Editing an antibody against a DUF951 protein

The target is a DUF951 domain-containing protein from Bacillota, or possibly one domain of it. Its sequence is: MLVRYEVGDIVKMKKSHPCGSDRWEITRTGIDFGLKCIGCGRYVLVPRPKFEKAVKEIVEHKAT

The binder is an antibody Fv, which starts as: VH: QVQLVQSGAEVKKPGASVKVSCKASGYTNIHQLMHWVRQAPGQGLEWMGWILPADGKTNYAQKVQGRVTMTADTSTSTAYMDLRSLRSDDTAVYYCARTANGSFMSVWGQGTTVTVSS VL: DIVMTQTPLSLSVTPGQPASISCKSSQSLLDDDGVNYLYWYLQKPGQPPQLLIYEASNRASGVPDRFSGSGSGTDFTLKISRVEAEDVGIYYCMQNFNELGTFGQGTKVEIK

Modelled complex:
Amino acid sequence: MLVRYEVGDIVKMKKSHPCGSDRWEITRTGIDFGLKCIGCGRYVLVPRPKFEKAVKEIVEHKAT
Amino acid sequence: QVQLVQSGAEVKKPGASVKVSCKASGYTNIHQLMHWVRQAPGQGLEWMGWILPADGKTNYAQKVQGRVTMTADTSTSTAYMDLRSLRSDDTAVYYCARTANGSFMSVWGQGTTVTVSS
Amino acid sequence: DIVMTQTPLSLSVTPGQPASISCKSSQSLLDDDGVNYLYWYLQKPGQPPQLLIYEASNRASGVPDRFSGSGSGTDFTLKISRVEAEDVGIYYCMQNFNELGTFGQGTKVEIK
């Protein structure tokens, strides 16, 4: 099944961030993904293949 | 704007337990950690731990490990901190705090005074 | 646990003069991407703490530019370029690097 990631989605990562949170908000999609850690606000930009390998699941889709 | 409103002051005897509540109002996010921090009279801030309301995962400071249980009720947007086997040195103001708008632990409850006296 | 040590523990400042507070961690707070998980809070009398600085050097929203944070790894500094009466209170550094937060002991700043 094709997984669609959208800006505003909340994902659970396979590994926790140093702050303890494993929840990230997608702030940008495309060839690179912008991610903001919900626990501490840290922003990172990661290549799509690395993001897709690190994500465990979408836990909340953006509000419409 | 997220606001955190805590339960009222408590007076307890040594050996008892206390359960402090923290209700989030405004826009709430169950994926956001809720932190608990305490401050003994005339002392500094002491981080106690956090809970993730979405799945109930917790992480506790070593000093309170074994005596604290943090829980959350997502249906009421309320987090709880239960501290057992109280001692006089648990007398403190207990705060809940959370990250808002990407700013780490930027929203704090008003504090709950817990007094442990014989 | 990461131990956070603040110096001085108390500071009495003439209004309009600078103030500087040191915070040292027992372990590096620097991640692989060059970000330090170090935060500064001010607790004014009778109030809960408020965030001043995040990630060592970024001012939180609404914080005056007379507050600045610097440092990396294990050594961090908060500076107030010109202390005002509203700046009195207790300043805390806090780390958020190893899933277990810790605060420094606090630095009480008062006006003389």

The site covers the target's loop residues Lys15 to Asp22 and Ile38 to Cys40, along with strand residues including Arg23 and Arg42. Numbering runs sequentially along each chain and follows no antibody scheme.

Nobody has measured binding here; every structure and outcome comes from computer prediction. Each round edits the reference, meaning the best design so far, and is judged against it.

Round 1. Q: What does heavy-chain Asp55 to Asn do to binding? A: It weakens predicted binding, so Asp stays. In CDR-H2, Asp55 forms a salt bridge with target Arg23. Asn is similar in shape but uncharged, which suggests the charge matters, though the edited complex is too uncertain to show new contacts.

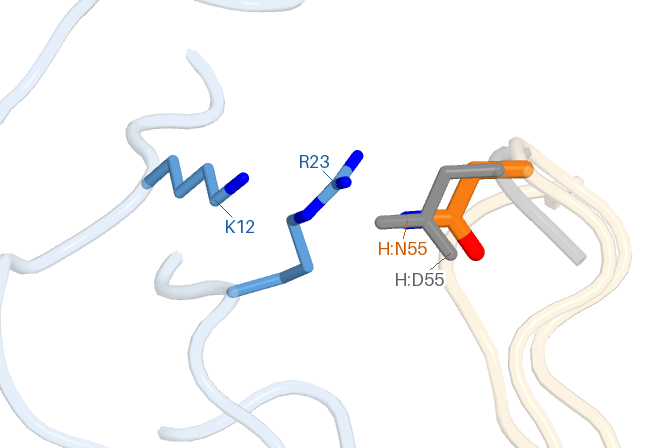
Heavy-chain Asp55 (gray) to Asn (orange), with target Lys12 and Arg23 in blue. These views use one predicted model apiece and draw its polar contacts as dashes; some don't hold up in repeat predictions, and the text doesn't count them.

Round 2. Q: Is binding better after heavy-chain Gln32 to Trp, or not? A: It is predicted to be far worse, and the edit is dropped. Gln32, in CDR-H1, rests against target Ile38 and hydrogen-bonds to its backbone. A bulky indole probably cannot do the same, although Trp cannot be placed reliably.

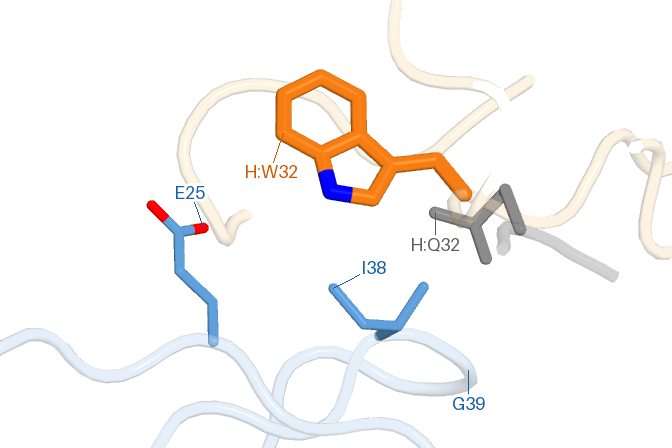
Heavy-chain Gln32 to Trp, with target Glu25, Ile38 and Gly39.

Round 3. Q: Does the antibody bind better with heavy-chain Lys57 to Tyr? A: No, modelled binding is far worse, so Lys stays. This CDR-H2 lysine makes a salt bridge with target Asp22, which neutral Tyr cannot replace. That may explain the drop, but where Tyr sits is unclear.

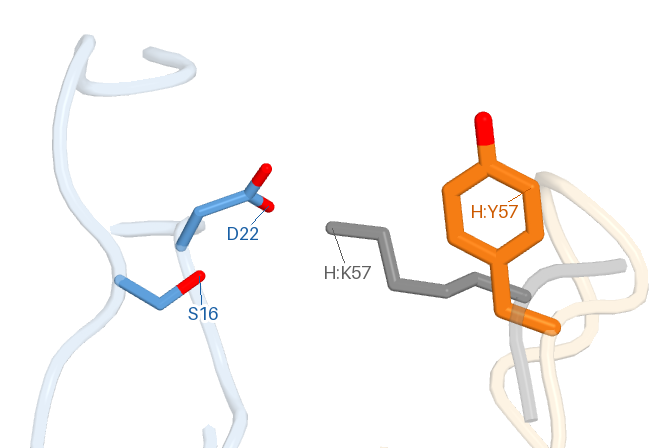
Heavy-chain Lys57 to Tyr, with target Ser16 and Asp22.

Round 4. Q: Does heavy-chain Asn29 to Ser do anything to binding at all? A: Yes, it strengthens predicted binding, and Ser29 joins the reference. In CDR-H1, Asn only grazes target Ile10 and Ile38, while Ser makes no lasting contact with the target. The contacts do not explain the gain.

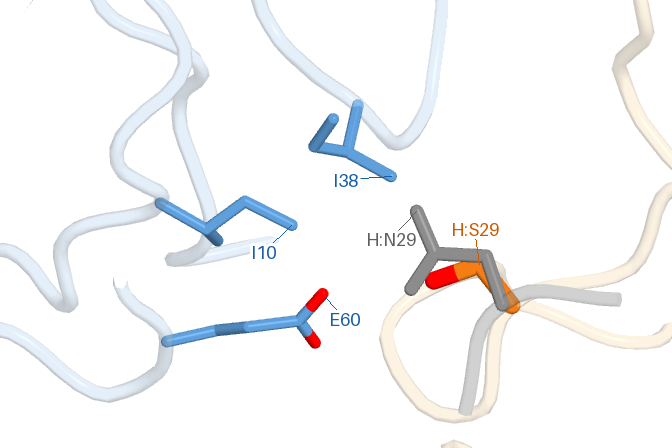
Heavy-chain Asn29 to Ser, with target Ile10, Ile38 and Glu60.

Round 5. Q: Is light-chain Val35 to Ala positive, negative or null for affinity? A: Positive, by prediction, and Ala35 is carried forward. Both side chains lie against target Arg42 from CDR-L1. With Ala, that arginine gains a backbone hydrogen bond from light-chain Asp33 and a salt bridge with light-chain Glu55 in CDR-L2. The smaller residue may give it room to settle among these partners.

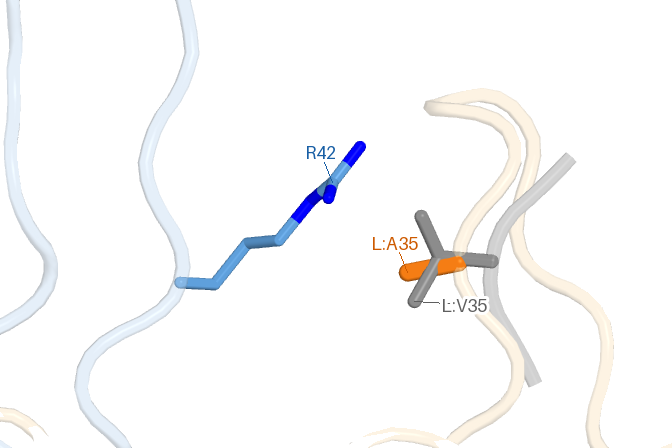
Light-chain Val35 to Ala, with target Arg42.

Round 6. Q: What does light-chain Asp31 to Tyr do to binding? A: It strengthens computed binding, and Tyr31 enters the reference. This CDR-L1 aspartate pairs with target Arg42 in the starting design, but by now only brushes target Pro18. Tyr packs against that proline, and the good fit between aromatic and proline rings plausibly supplies the gain. Meanwhile, light-chain Phe97 leaves Pro18 and heavy-chain Leu33 reaches target Gly39.

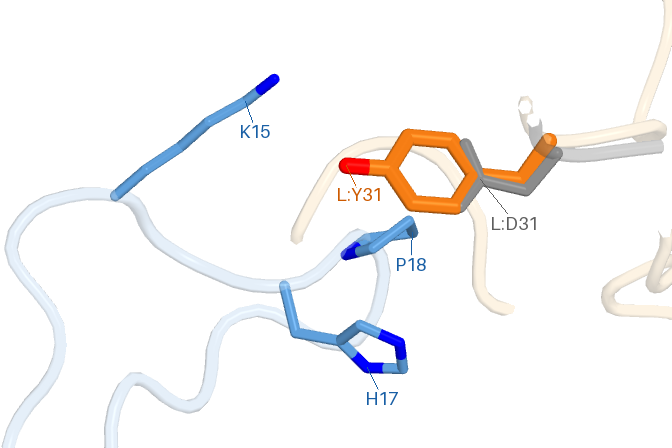
Light-chain Asp31 to Tyr, with target Lys15, His17 and Pro18.

Round 7. Q: Is binding better after light-chain Ala35 to Glu, or not? A: It is expected to be worse, so Ala stays. Glu still lies against target Arg42 but forms no salt bridge with it. Since Val also trails Ala, small size seems more useful here than opposite charge.

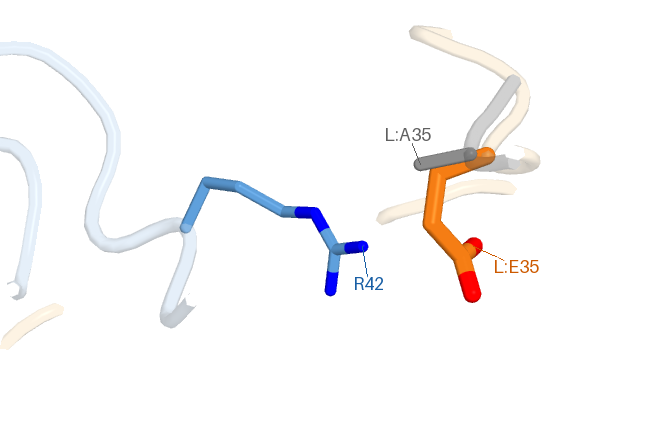
Light-chain Ala35 to Glu, with target Arg42.

Round 8. Q: Does the antibody bind better with light-chain Tyr39 to Ile? A: No, predicted binding is about the same, and the reference stands. Tyr39, in CDR-L1, scarcely reaches target Cys40, and Ile has no consistent contact, so there is probably little to lose. Shifts elsewhere may balance out: light-chain Tyr37, for example, trades packing against target Arg42 for Pro18.

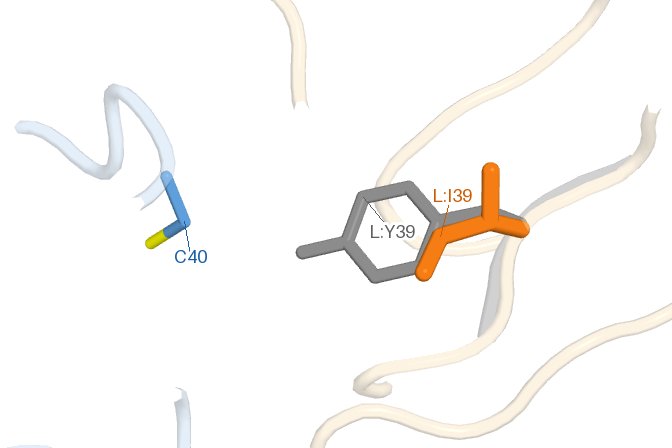
Light-chain Tyr39 to Ile, with target Cys40.

Round 9. Q: Does heavy-chain Thr99 to His affect binding at all? A: Yes, it greatly weakens modelled binding and is set aside. In CDR-H3, Thr99 sits against target Gly39 and Cys40 and hydrogen-bonds to the Gly39 backbone. His keeps the packing without the bond, and heavy-chain Gln32 loses its bond to target Ile38 too. The larger ring probably upsets a close backbone fit.

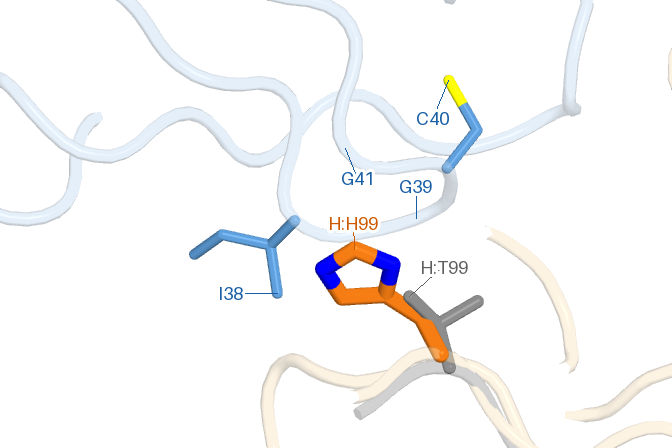
Heavy-chain Thr99 to His, with target Ile38 through Gly41.

Round 10. Q: Is light-chain Tyr37 to His positive, negative or null for affinity? A: Roughly null, as computed, so Tyr stays. This CDR-L1 tyrosine hydrogen-bonds to target His17 and packs against it and Arg42, whereas the new histidine only skims target His17 and Cys40. Light-chain neighbours may compensate: Tyr31 now packs against His17, while Asp33 hydrogen-bonds to His17 and leans on Arg42.

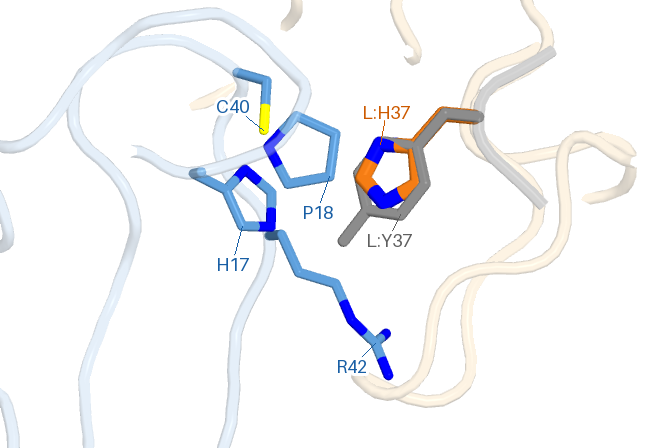
Light-chain Tyr37 to His, with target His17, Cys40 and Arg42.

Round 11. Q: What does heavy-chain Thr99 to Leu do to binding? A: It sharply weakens predicted binding, so Thr stays. Leu has no hydroxyl to bond with target Gly39 and hardly meets it. Heavy-chain Gln32 again loses its bond to target Ile38. A new hydrogen bond from light-chain Asn96 to the target's Cys19 backbone apparently cannot make up for this.

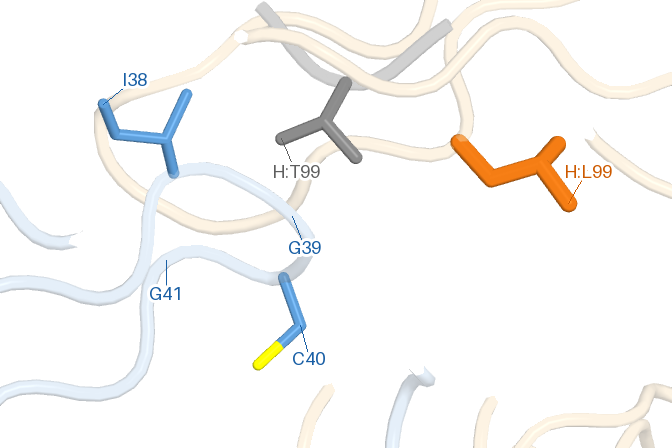
Heavy-chain Thr99 to Leu, with target Ile38 through Gly41.

Round 12. Q: Is binding better after heavy-chain Phe104 to Gly, or not? A: It is computed to be far worse, and Phe remains. The CDR-H3 ring presses against target Cys40. Gly makes a backbone-to-backbone hydrogen bond there instead, and other contacts appear, but heavy-chain Gln32 and Thr99 lose their bonds to target Ile38 and Gly39. The ring may help hold those residues in position.

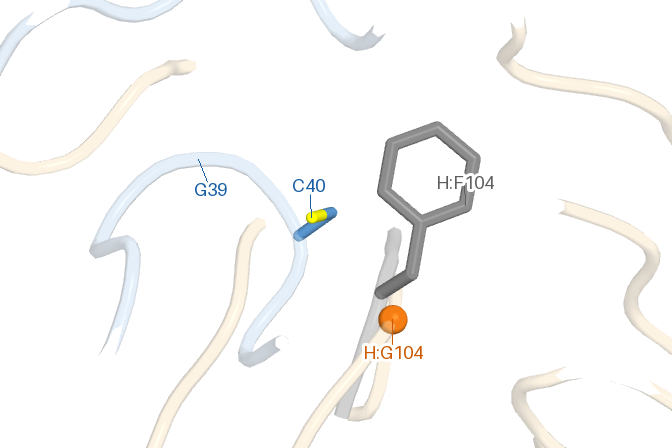
Heavy-chain Phe104 to Gly, with target Gly39 and Cys40.

Round 13. Q: Does the antibody bind better with light-chain Asp33 to Tyr? A: No, the prediction is far worse, so Asp stays. From CDR-L1, Asp33 holds target Arg42 through a salt bridge and a backbone hydrogen bond. Tyr gives up both to rest against target Val44, and light-chain Tyr37 also comes off Arg42. The new packing seems a poor exchange for the charge pair.

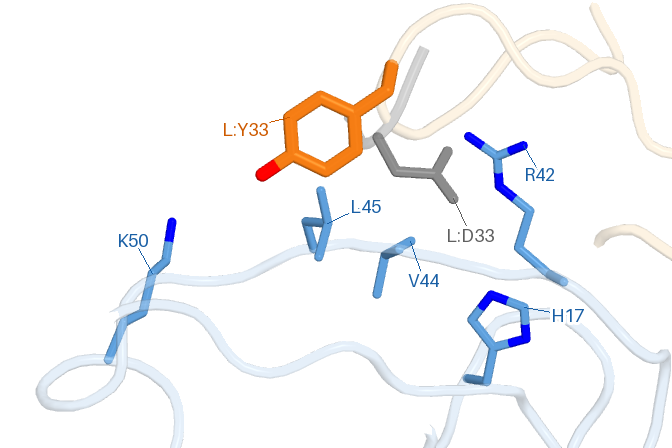
Light-chain Asp33 to Tyr, with target His17, Arg42 and Val44.

Round 14. Q: Does light-chain Tyr31 to Arg do anything to binding at all? A: Yes, predicted binding is much weaker, and the edit is dropped. Arg still meets target Pro18, but heavy-chain Leu33 loses target Gly39 and light-chain Tyr37 loses target Arg42. Round 8 tolerates those losses, so the missing ring, or a positive charge near the target's basic residues, is a likelier cause.

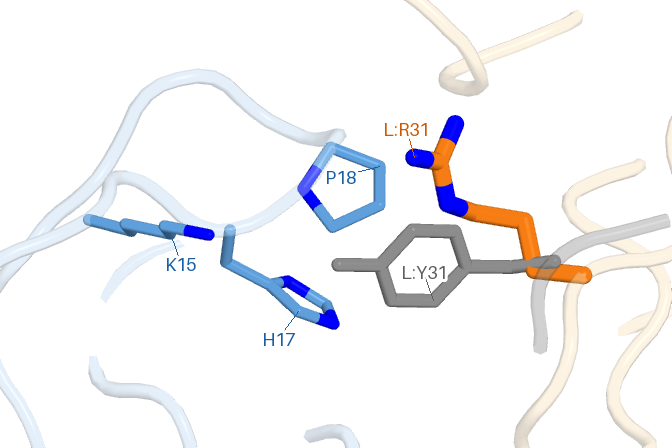
Light-chain Tyr31 to Arg, with target Lys15, His17 and Pro18.

Round 15. Q: Is light-chain Glu99 to Ile positive, negative or null for affinity? A: Negative, as modelled, so Glu stays. At this CDR-L3 position, both residues make a backbone-to-backbone hydrogen bond with target Pro18 and lie against Gly20. The unchanged contacts leave the decline unexplained.

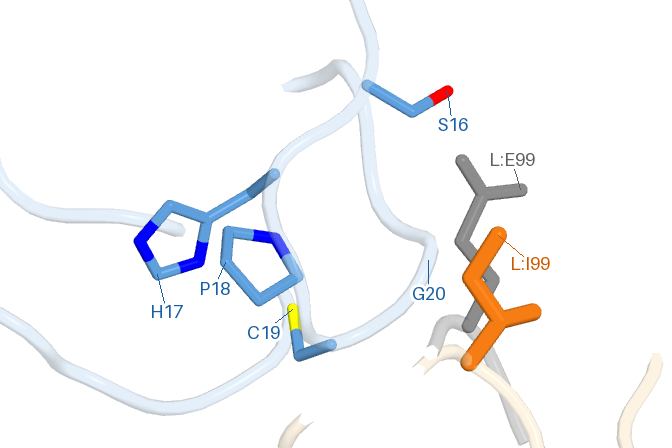
Light-chain Glu99 to Ile, with target Ser16 through Gly20.

Round 16. Q: What does light-chain Asp33 to Leu do to binding? A: It greatly weakens expected binding and is not kept. Like Tyr, Leu contacts target Val44 and forfeits the salt bridge and hydrogen bond to Arg42. Similar results from two differently shaped neutral residues point to a need for the negative charge.

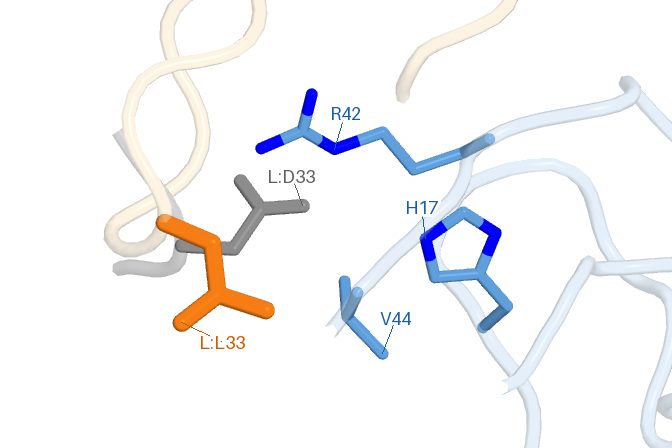
Light-chain Asp33 to Leu, with target His17, Arg42 and Val44.

Round 17. Q: Is binding better after heavy-chain Thr99 to Trp, or not? A: It is predicted to be far worse, so Thr stays. Trp packs against target Ile38 and Gly39, but the hydrogen bond to Gly39 disappears, as does the one from heavy-chain Gln32 to Ile38. His and Leu lose the same bonds, suggesting that this spot needs a small hydroxyl-bearing side chain.

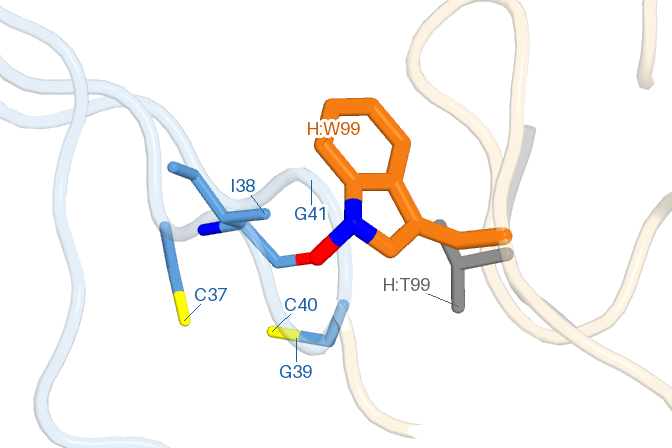
Heavy-chain Thr99 to Trp, with target Cys37 through Gly41.

The best design overall is the reference from round 6, combining heavy-chain Asn29 to Ser, light-chain Val35 to Ala and light-chain Asp31 to Tyr. It is predicted to bind far better than the start, with a confidently modelled interface.

Its sequence is: VH: QVQLVQSGAEVKKPGASVKVSCKASGYTSIHQLMHWVRQAPGQGLEWMGWILPADGKTNYAQKVQGRVTMTADTSTSTAYMDLRSLRSDDTAVYYCARTANGSFMSVWGQGTTVTVSS VL: DIVMTQTPLSLSVTPGQPASISCKSSQSLLYDDGANYLYWYLQKPGQPPQLLIYEASNRASGVPDRFSGSGSGTDFTLKISRVEAEDVGIYYCMQNFNELGTFGQGTKVEIK

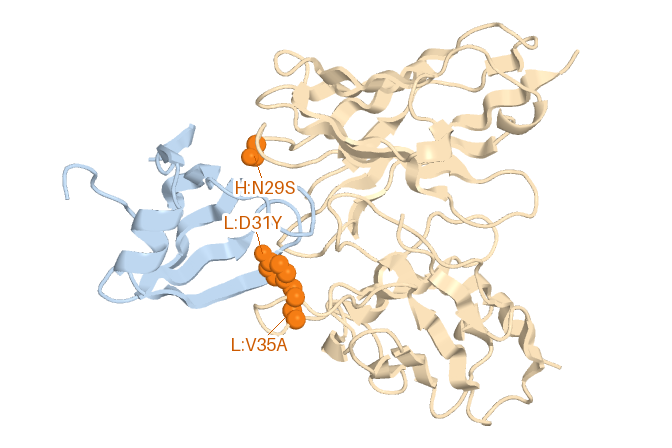
The final complex, with the target pale blue, the antibody pale orange and side chains that differ from the start as orange spheres.

What does this target want from a binder? On the light chain, the predictions favor an acidic Asp33 and a small Ala35 at target Arg42, with Glu55 adding a salt bridge, and an aromatic Tyr31 against target Pro18. Light-chain positions 37 and 39 each tolerate the one replacement tried.

On the heavy chain, they favor Gln32 and a compact Thr99 hydrogen-bonding to the target backbone at Ile38 and Gly39, with the Phe104 ring against target Cys40. They also favor keeping the charges of heavy-chain Asp55 and Lys57, although the lysine's salt bridge is not among the final contacts. Heavy-chain Ser29 and light-chain Glu99 are preferred for reasons the contacts do not reveal.

The predictions argue against bulk at heavy-chain positions 32 and 99, removing the ring at heavy-chain 104, Arg at light-chain 31, and trading the salt bridge of light-chain Asp33 for hydrophobic packing.